Scientist: Which surface of the target, a cupin domain protein from Planctomycetota, does this nanobody cover?

The target sequence is: MGEFNLKDFVSFSENDAVLTDLCDSEKVRVNLLCMEEGQTALENTNDQKVVVIVNTGNGYVVTGEGEQGVEEGTLIIFESGEARSLKAKTKLTALVTTILKG

The starting nanobody is: EVQLVESGGGVVQPGRSLRLSCAASGFPFRHYSMHWVRQAPGKGLEWIGNIYVKGNTNYNPSLKSLVTISRDDSTNTLYLQMNSLRAEDTAIYYCARNKPYGSSYDYDDFYWGKGTLVTVSS

Predicted starting complex, target first:
Amino acid sequence: MGEFNLKDFVSFSENDAVLTDLCDSEKVRVNLLCMEEGQTALENTNDQKVVVIVNTGNGYVVTGEGEQGVEEGTLIIFESGEARSLKAKTKLTALVTTILKG
Amino acid sequence: EVQLVESGGGVVQPGRSLRLSCAASGFPFRHYSMHWVRQAPGKGLEWIGNIYVKGNTNYNPSLKSLVTISRDDSTNTLYLQMNSLRAEDTAIYYCARNKPYGSSYDYDDFYWGKGTLVTVSS
Repeated sequence: MGEFNLKDFVSFSENDAVLTDLCDSEKVRVNLLCMEEGQTALENTNDQKVVVIVNTGNGYVVTGEGEQGVEEGTLIIFESGEARSLKAKTKLTALVTTILKG
Repeated sequence: EVQLVESGGGVVQPGRSLRLSCAASGFPFRHYSMHWVRQAPGKGLEWIGNIYVKGNTNYNPSLKSLVTISRDDSTNTLYLQMNSLRAEDTAIYYCARNKPYGSSYDYDDFYWGKGTLVTVSS
């Protein structure tokens, strides 16, 4: 169990969004997600509940209902089975918590 | 793109020590927890342990006294040190990384190396 300063793990890549493993426990996984402008993420989160909080930057959540803008401090909760992706409008960092079936 | 290549396996006598290496490429190694898993002949997969991004480790309790996992982020290399080897430690040893957002408790959620065979024999 430990404390993290997120700035120590921020890293961006032009090829793909960068995902850092912060916590890997029995039923919960926590990652820092870092996206360059135009990158997408979360499309491959399958049938799991996922909670996202935008740490820095701006983007869009895309679902079957359409697009919704997100910004620093936005909390998004995806239920298991909901189509989802996150698109970065600017450089964007977010915490992603995944609820695991164990 | 994710590639994990284990090395250092071979035939060793009981009681000896052996260090295995896993060369990682195709991903930013320092950002990922890494795992060692083994499979003895005729048995299922047995998780050995993992190492987190901050370098702390967690081990299978049955193996804790025999193994040490370490990492070198400057060379993208994962290590498994095994001591006091026994015949029952004969196995294929794999390094592994979780798939994005995957569970460490589901082997389908891993990218796997090709494995390196360790044979402990007189």

Colleague: It covers strands and adjoining loops, where the target presents acidic Asp21 and Asp24, basic Arg29, and hydrophobic residues such as Phe4, Phe9 and Leu19. Every structure and outcome here is a computed prediction, with nothing measured in a lab. Numbering runs sequentially along each chain, without an antibody scheme.

Scientist: With the starting nanobody as the working design, what do p.His31Tyr and p.Gly102Val do?

Colleague: The mutant underperforms in silico. Originally, His31 in CDR1 rests against target Val18 and Thr20, hydrogen-bonds to Thr20 and pairs backbones with Asp21, while the backbone of Gly102 in CDR3 bonds to target Arg29. The mutant has no reliable placement, so its contacts are unknown.

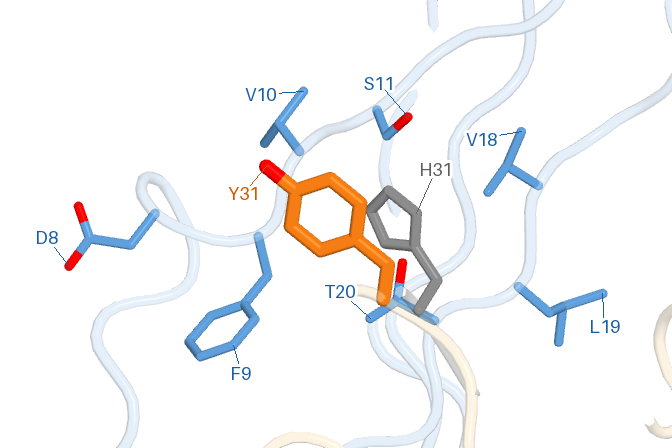
Binder p.His31Tyr near target Val18, Leu19 and Thr20, with the old side chain gray, the new one orange and target residues blue. These views use one predicted model apiece and draw its polar contacts as dashes; only those that persist from model to model count as bonds in the text.

Scientist: What about p.His35Arg, p.Val53Tyr and p.Lys54Tyr?

Colleague: Predicted affinity falls. His35 grazes target Asp24; in CDR2, Val53 meets target Phe9, and Lys54 meets target Phe4 and the Glu3 backbone. Larger side chains may crowd these spots, but no dependable arrangement emerges to check.

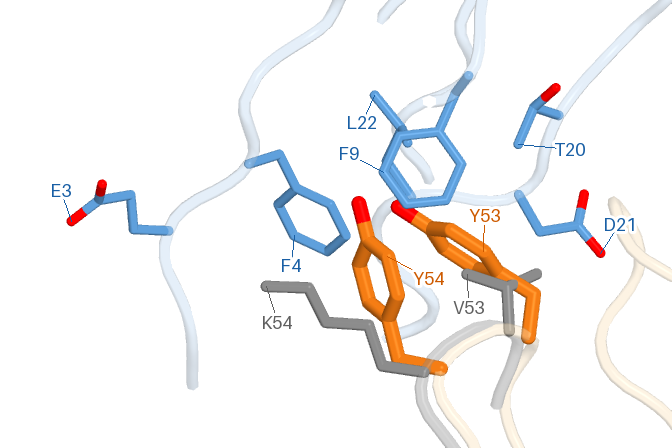
Binder p.Val53Tyr and p.Lys54Tyr, overlaid on the earlier pose, near target Glu3, Phe4 and Phe9.

Scientist: And p.Tyr32Asn in CDR1?

Colleague: Predicted binding is essentially unchanged, and the working design stays. Tyr32 only brushes target Leu19 and Asp21, and asparagine still brushes Asp21. Binder Asn98 loses its hydrogen bond to target Arg29, apparently at little cost.

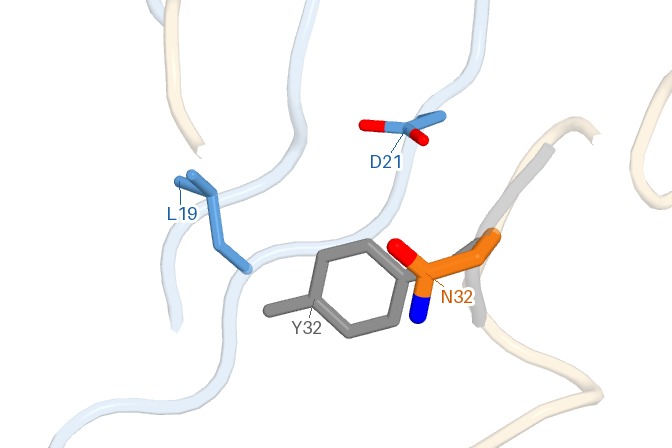
Binder p.Tyr32Asn beside target Leu19 and Asp21.

Scientist: What happens with p.Asn98Tyr in CDR3?

Colleague: It scores below the working design. Asn98 lies against target Arg29 and hydrogen-bonds to it, whereas the mutant cannot be placed with confidence. Since that bond seems dispensable, the ring's bulk is a likelier cause.

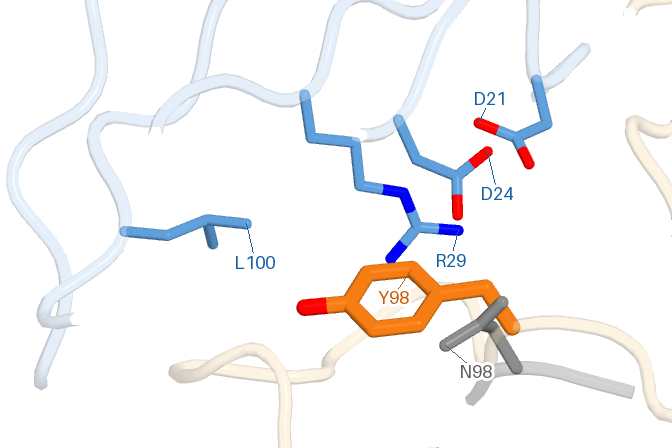
Binder p.Asn98Tyr near target Asp21, Asp24 and Arg29.

Scientist: How does p.His31Tyr fare alone?

Colleague: It comes out behind in the prediction, with an uncertain position on the target. Histidine's compact, polar ring probably suits target Thr20 better than the longer tyrosine does.

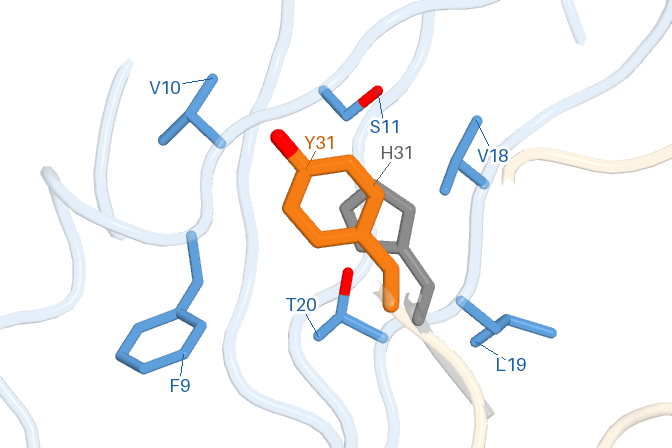
Binder p.His31Tyr near target Phe9, Val18 and Thr20.

Scientist: Suppose CDR3 takes p.Pro100Tyr, p.Ser103Gly and p.Tyr105Pro.

Colleague: Predicted binding is reduced. Pro100 skims target Leu19 and Asn44, Ser103 meets target Leu100, and Tyr105 covers target Ser25 and Glu26. Moving prolines and adding glycine could reshape the loop, though no trustworthy pose shows how.

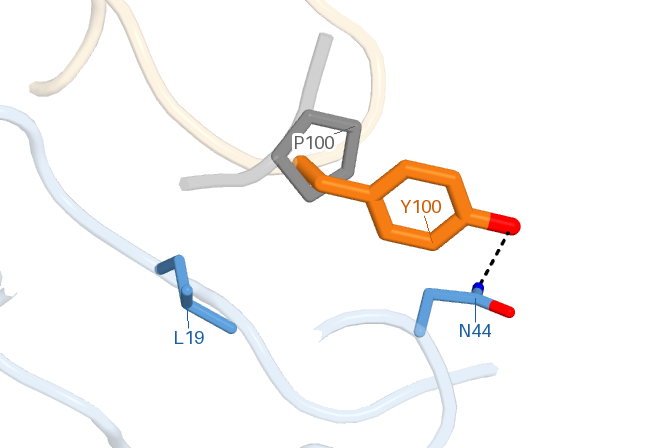
Binder p.Pro100Tyr beside target Leu19 and Asn44.

Scientist: And p.His31Trp with p.Pro100Ser?

Colleague: This pair underperforms in silico and leaves the docking unresolved. Tryptophan may be too large for histidine's place by target Thr20, and serine may loosen CDR3; their effects cannot be separated.

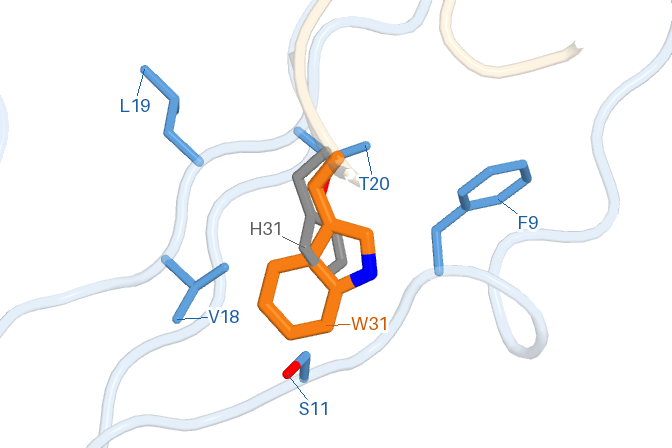
Binder p.His31Trp, overlaid on the earlier pose, near target Val18 and Thr20.

Scientist: What of p.His31Glu with p.Lys54Tyr?

Colleague: Predicted affinity falls, and the new contacts are unclear. Both original residues hydrogen-bond to the target. Adding an acid while removing a base plausibly works against a surface bearing target Glu3 and Asp21.

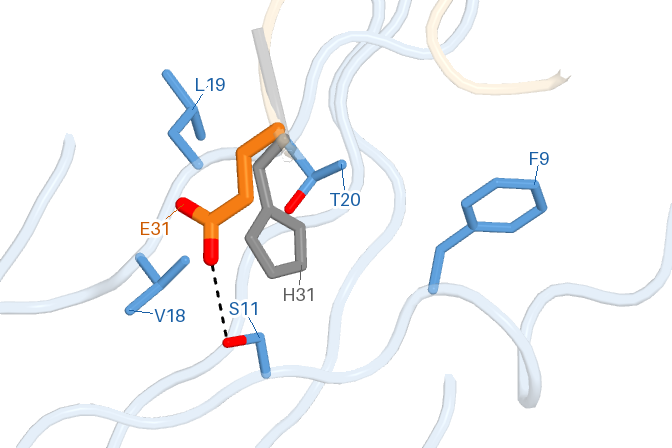
Binder p.His31Glu near target Ser11, Val18 and Thr20.

Scientist: How about p.His35Leu, p.Asn98Gln and p.Gly102Gln?

Colleague: The mutant scores below the working design and has no settled pose. Asn98 and Gly102 both engage target Arg29, so longer residues might crowd it, while leucine removes a polar group near target Asp24.

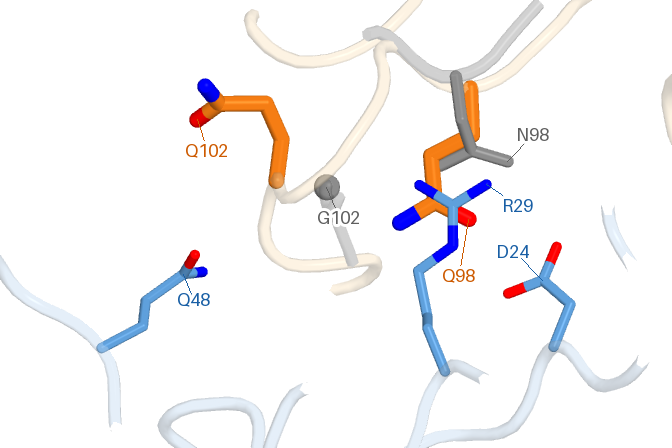
Binder p.Asn98Gln and p.Gly102Gln near target Asp24, Arg29 and Gln48.

Scientist: What does p.Tyr101His do?

Colleague: Predicted binding is reduced. Tyr101 in CDR3 nestles against target Leu19, Leu42, Thr45 and Val96. The mutant's geometry is uncertain, but a smaller, more polar ring probably fills this largely hydrophobic patch poorly.

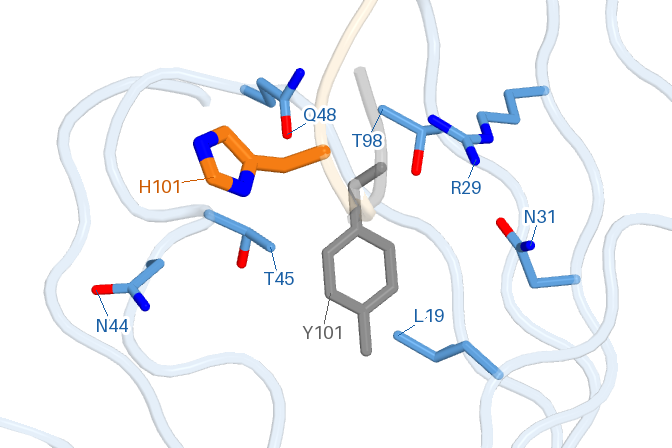
Binder p.Tyr101His near target Leu19, Asn44 and Thr45.

Scientist: And p.Tyr32Phe, p.Gly102Trp and p.Ser104Arg together?

Colleague: They come out behind in the prediction, without a credible placement. Tyr32 makes little contact, but Gly102 bonds to target Arg29 and Ser104 to target Asp24. Replacing those small residues with large ones may obstruct the loop's approach.

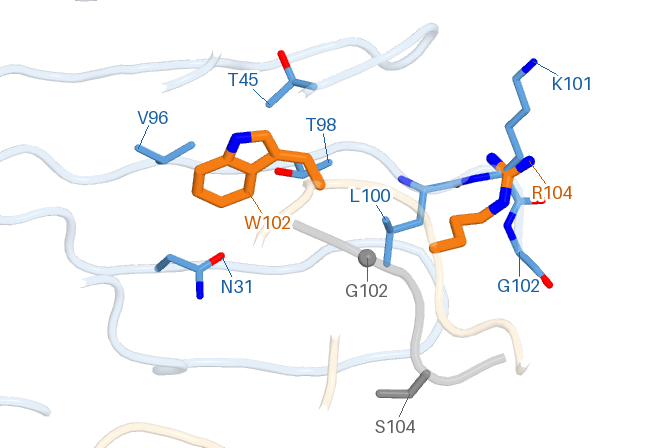
Binder p.Gly102Trp and p.Ser104Arg, overlaid on the earlier pose, near target Asn31, Thr98 and Leu100.

Scientist: What about p.Tyr32Lys?

Colleague: Predicted affinity rises, and this becomes the working design. Where tyrosine hardly reaches the target, lysine lies against its Asp21, forms a salt bridge there and hydrogen-bonds to its Leu19 backbone. These gains seem to outweigh the nearby positive charge of target Arg29.

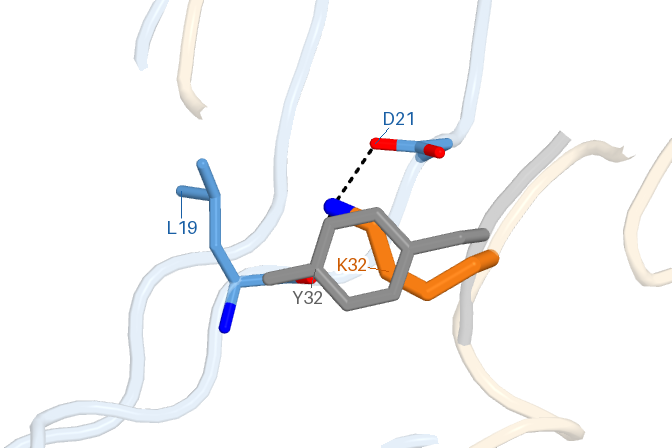
Binder p.Tyr32Lys beside target Leu19 and Asp21.

Scientist: With Lys32 in place, how does p.Tyr101His fare?

Colleague: It scores far below the working design. Tyr101 now contacts target Asn44 as well as its earlier partners, and histidine again yields no convincing pose. The new salt bridge apparently cannot replace that packing.

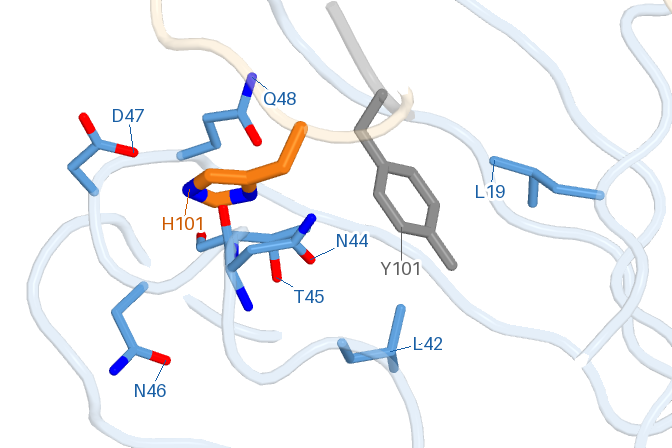
Binder p.Tyr101His, overlaid on the earlier pose, near target Leu19, Leu42 and Thr45.

Scientist: And p.Ser103Gly by itself?

Colleague: It underperforms in silico. Serine's contact with target Leu100 gives way to a backbone hydrogen bond with target Gln48. Binder Ser33 and Asn50 gain bonds to target Asp24, but binder Lys32 and Ser33 stop packing against target Asp21. These mixed changes do not clearly explain the decline.

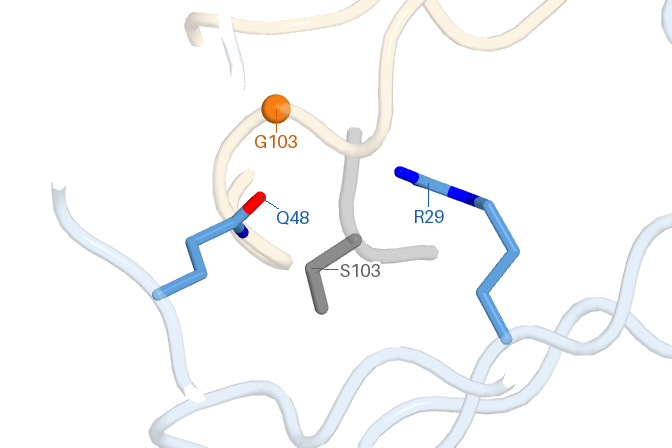
Binder p.Ser103Gly near target Arg29 and Gln48, with the old binder overlaid on the new pose.

Scientist: What do p.Tyr52Met and p.Val53Ile do in CDR2?

Colleague: Predicted binding is improved, and both join the working design. Methionine gives up tyrosine's hydrogen bond to the target Asp24 backbone but lies along both Cys23 and Asp24. Isoleucine reaches target Phe4 as well as Phe9. Binder Ser33 also trades packing against target Asp21 for hydrogen bonds to Asp21 and Asp24. Better hydrophobic fit may contribute, though neither mutation can be credited alone.

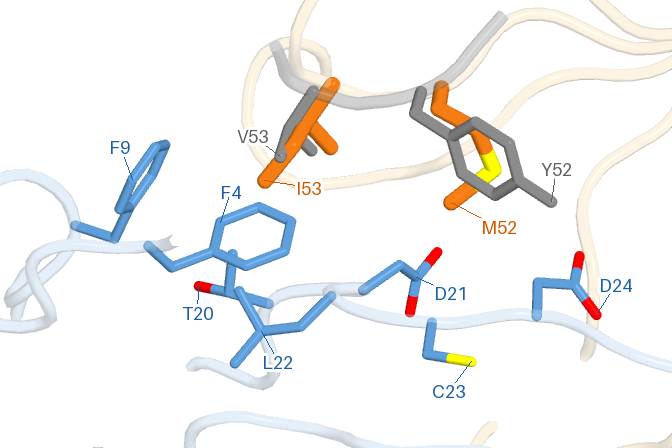
Binder p.Tyr52Met and p.Val53Ile near target Phe4, Phe9, Cys23 and Asp24.

Scientist: How about p.Ser103Gly, p.Ser104Gly and p.Tyr105Arg?

Colleague: The mutant outperforms the working design in silico and replaces it. The glycines keep only glancing contacts, giving up packing against target Leu100 and a hydrogen bond to target Asp24. Arg105 loses tyrosine's contact with target Ser25, retains Glu26 and forms a salt bridge with Asp24, which binder Ser33 and Asn50 also engage more closely. Since p.Ser103Gly alone is unfavorable in an earlier background, the gain probably depends on the accompanying changes.

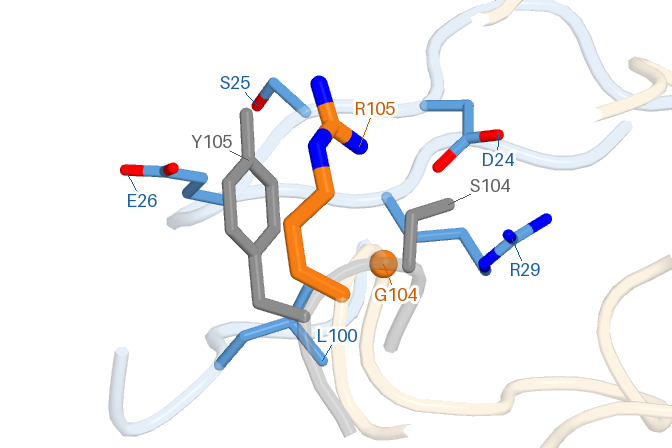
Binder p.Tyr105Arg and p.Ser104Gly near target Asp24, Ser25 and Glu26.

Scientist: And p.His35Asn, p.Asn98Tyr and p.Arg105His?

Colleague: Predicted affinity falls sharply. His35, which now hydrogen-bonds to target Asp24, and Arg105 give way to residues with no lasting target contact. Tyr98 leans on target Asp24 and Arg29 without asparagine's hydrogen bond, and binder Ser33 and Asn50 lose contacts with that aspartate. Dismantling this network is a likely cause.

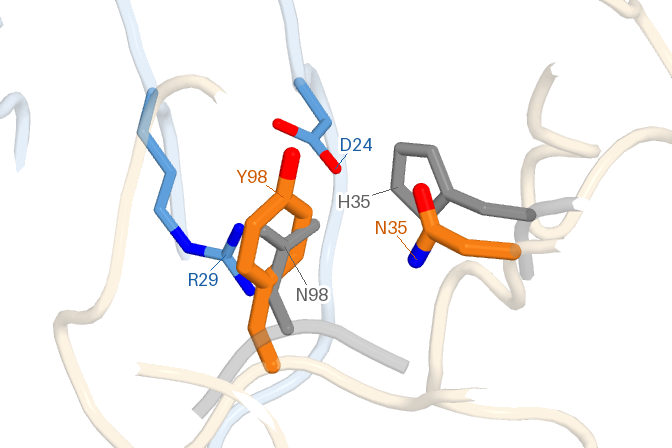
Binder p.Asn98Tyr and p.His35Asn beside target Asp24 and Arg29.

Scientist: Which design comes out best overall?

Colleague: The one carrying p.Tyr32Lys, p.Tyr52Met, p.Val53Ile, p.Ser103Gly, p.Ser104Gly and p.Tyr105Arg. It comes out far ahead of the start in the prediction, with moderate confidence in its interface.

Its sequence is: EVQLVESGGGVVQPGRSLRLSCAASGFPFRHKSMHWVRQAPGKGLEWIGNIMIKGNTNYNPSLKSLVTISRDDSTNTLYLQMNSLRAEDTAIYYCARNKPYGGGRDYDDFYWGKGTLVTVSS

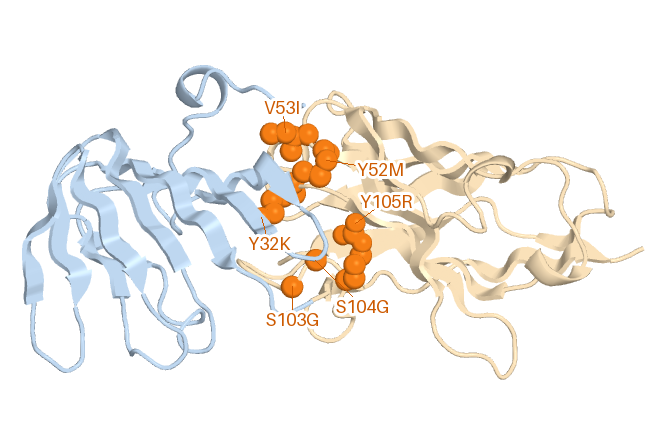
The whole final complex, with the target pale blue, the binder pale orange and side chains that differ from the start as orange spheres.

Scientist: So what does this target want from a binder?

Colleague: The predictions favor positive charges and hydrogen-bond donors around its two aspartates: binder Lys32 at target Asp21, binder Arg105, His35 and Asn50 at target Asp24, and binder Ser33 between them. They also favor hydrophobic cover, with Met52 on target Cys23, Ile53 on target Phe4 and Phe9, and the large ring of Tyr101 on target Leu19, Leu42 and Val96.

They favor keeping His31 against target Thr20, and compact Asn98 and Gly102 beside target Arg29. In the binder, they disfavor tyrosine at 31 or 98 and histidine at 101. Bulk at 102, tyrosine at 54 and stripping the partners of target Asp24 also look unfavorable, though that evidence comes only from combined mutations.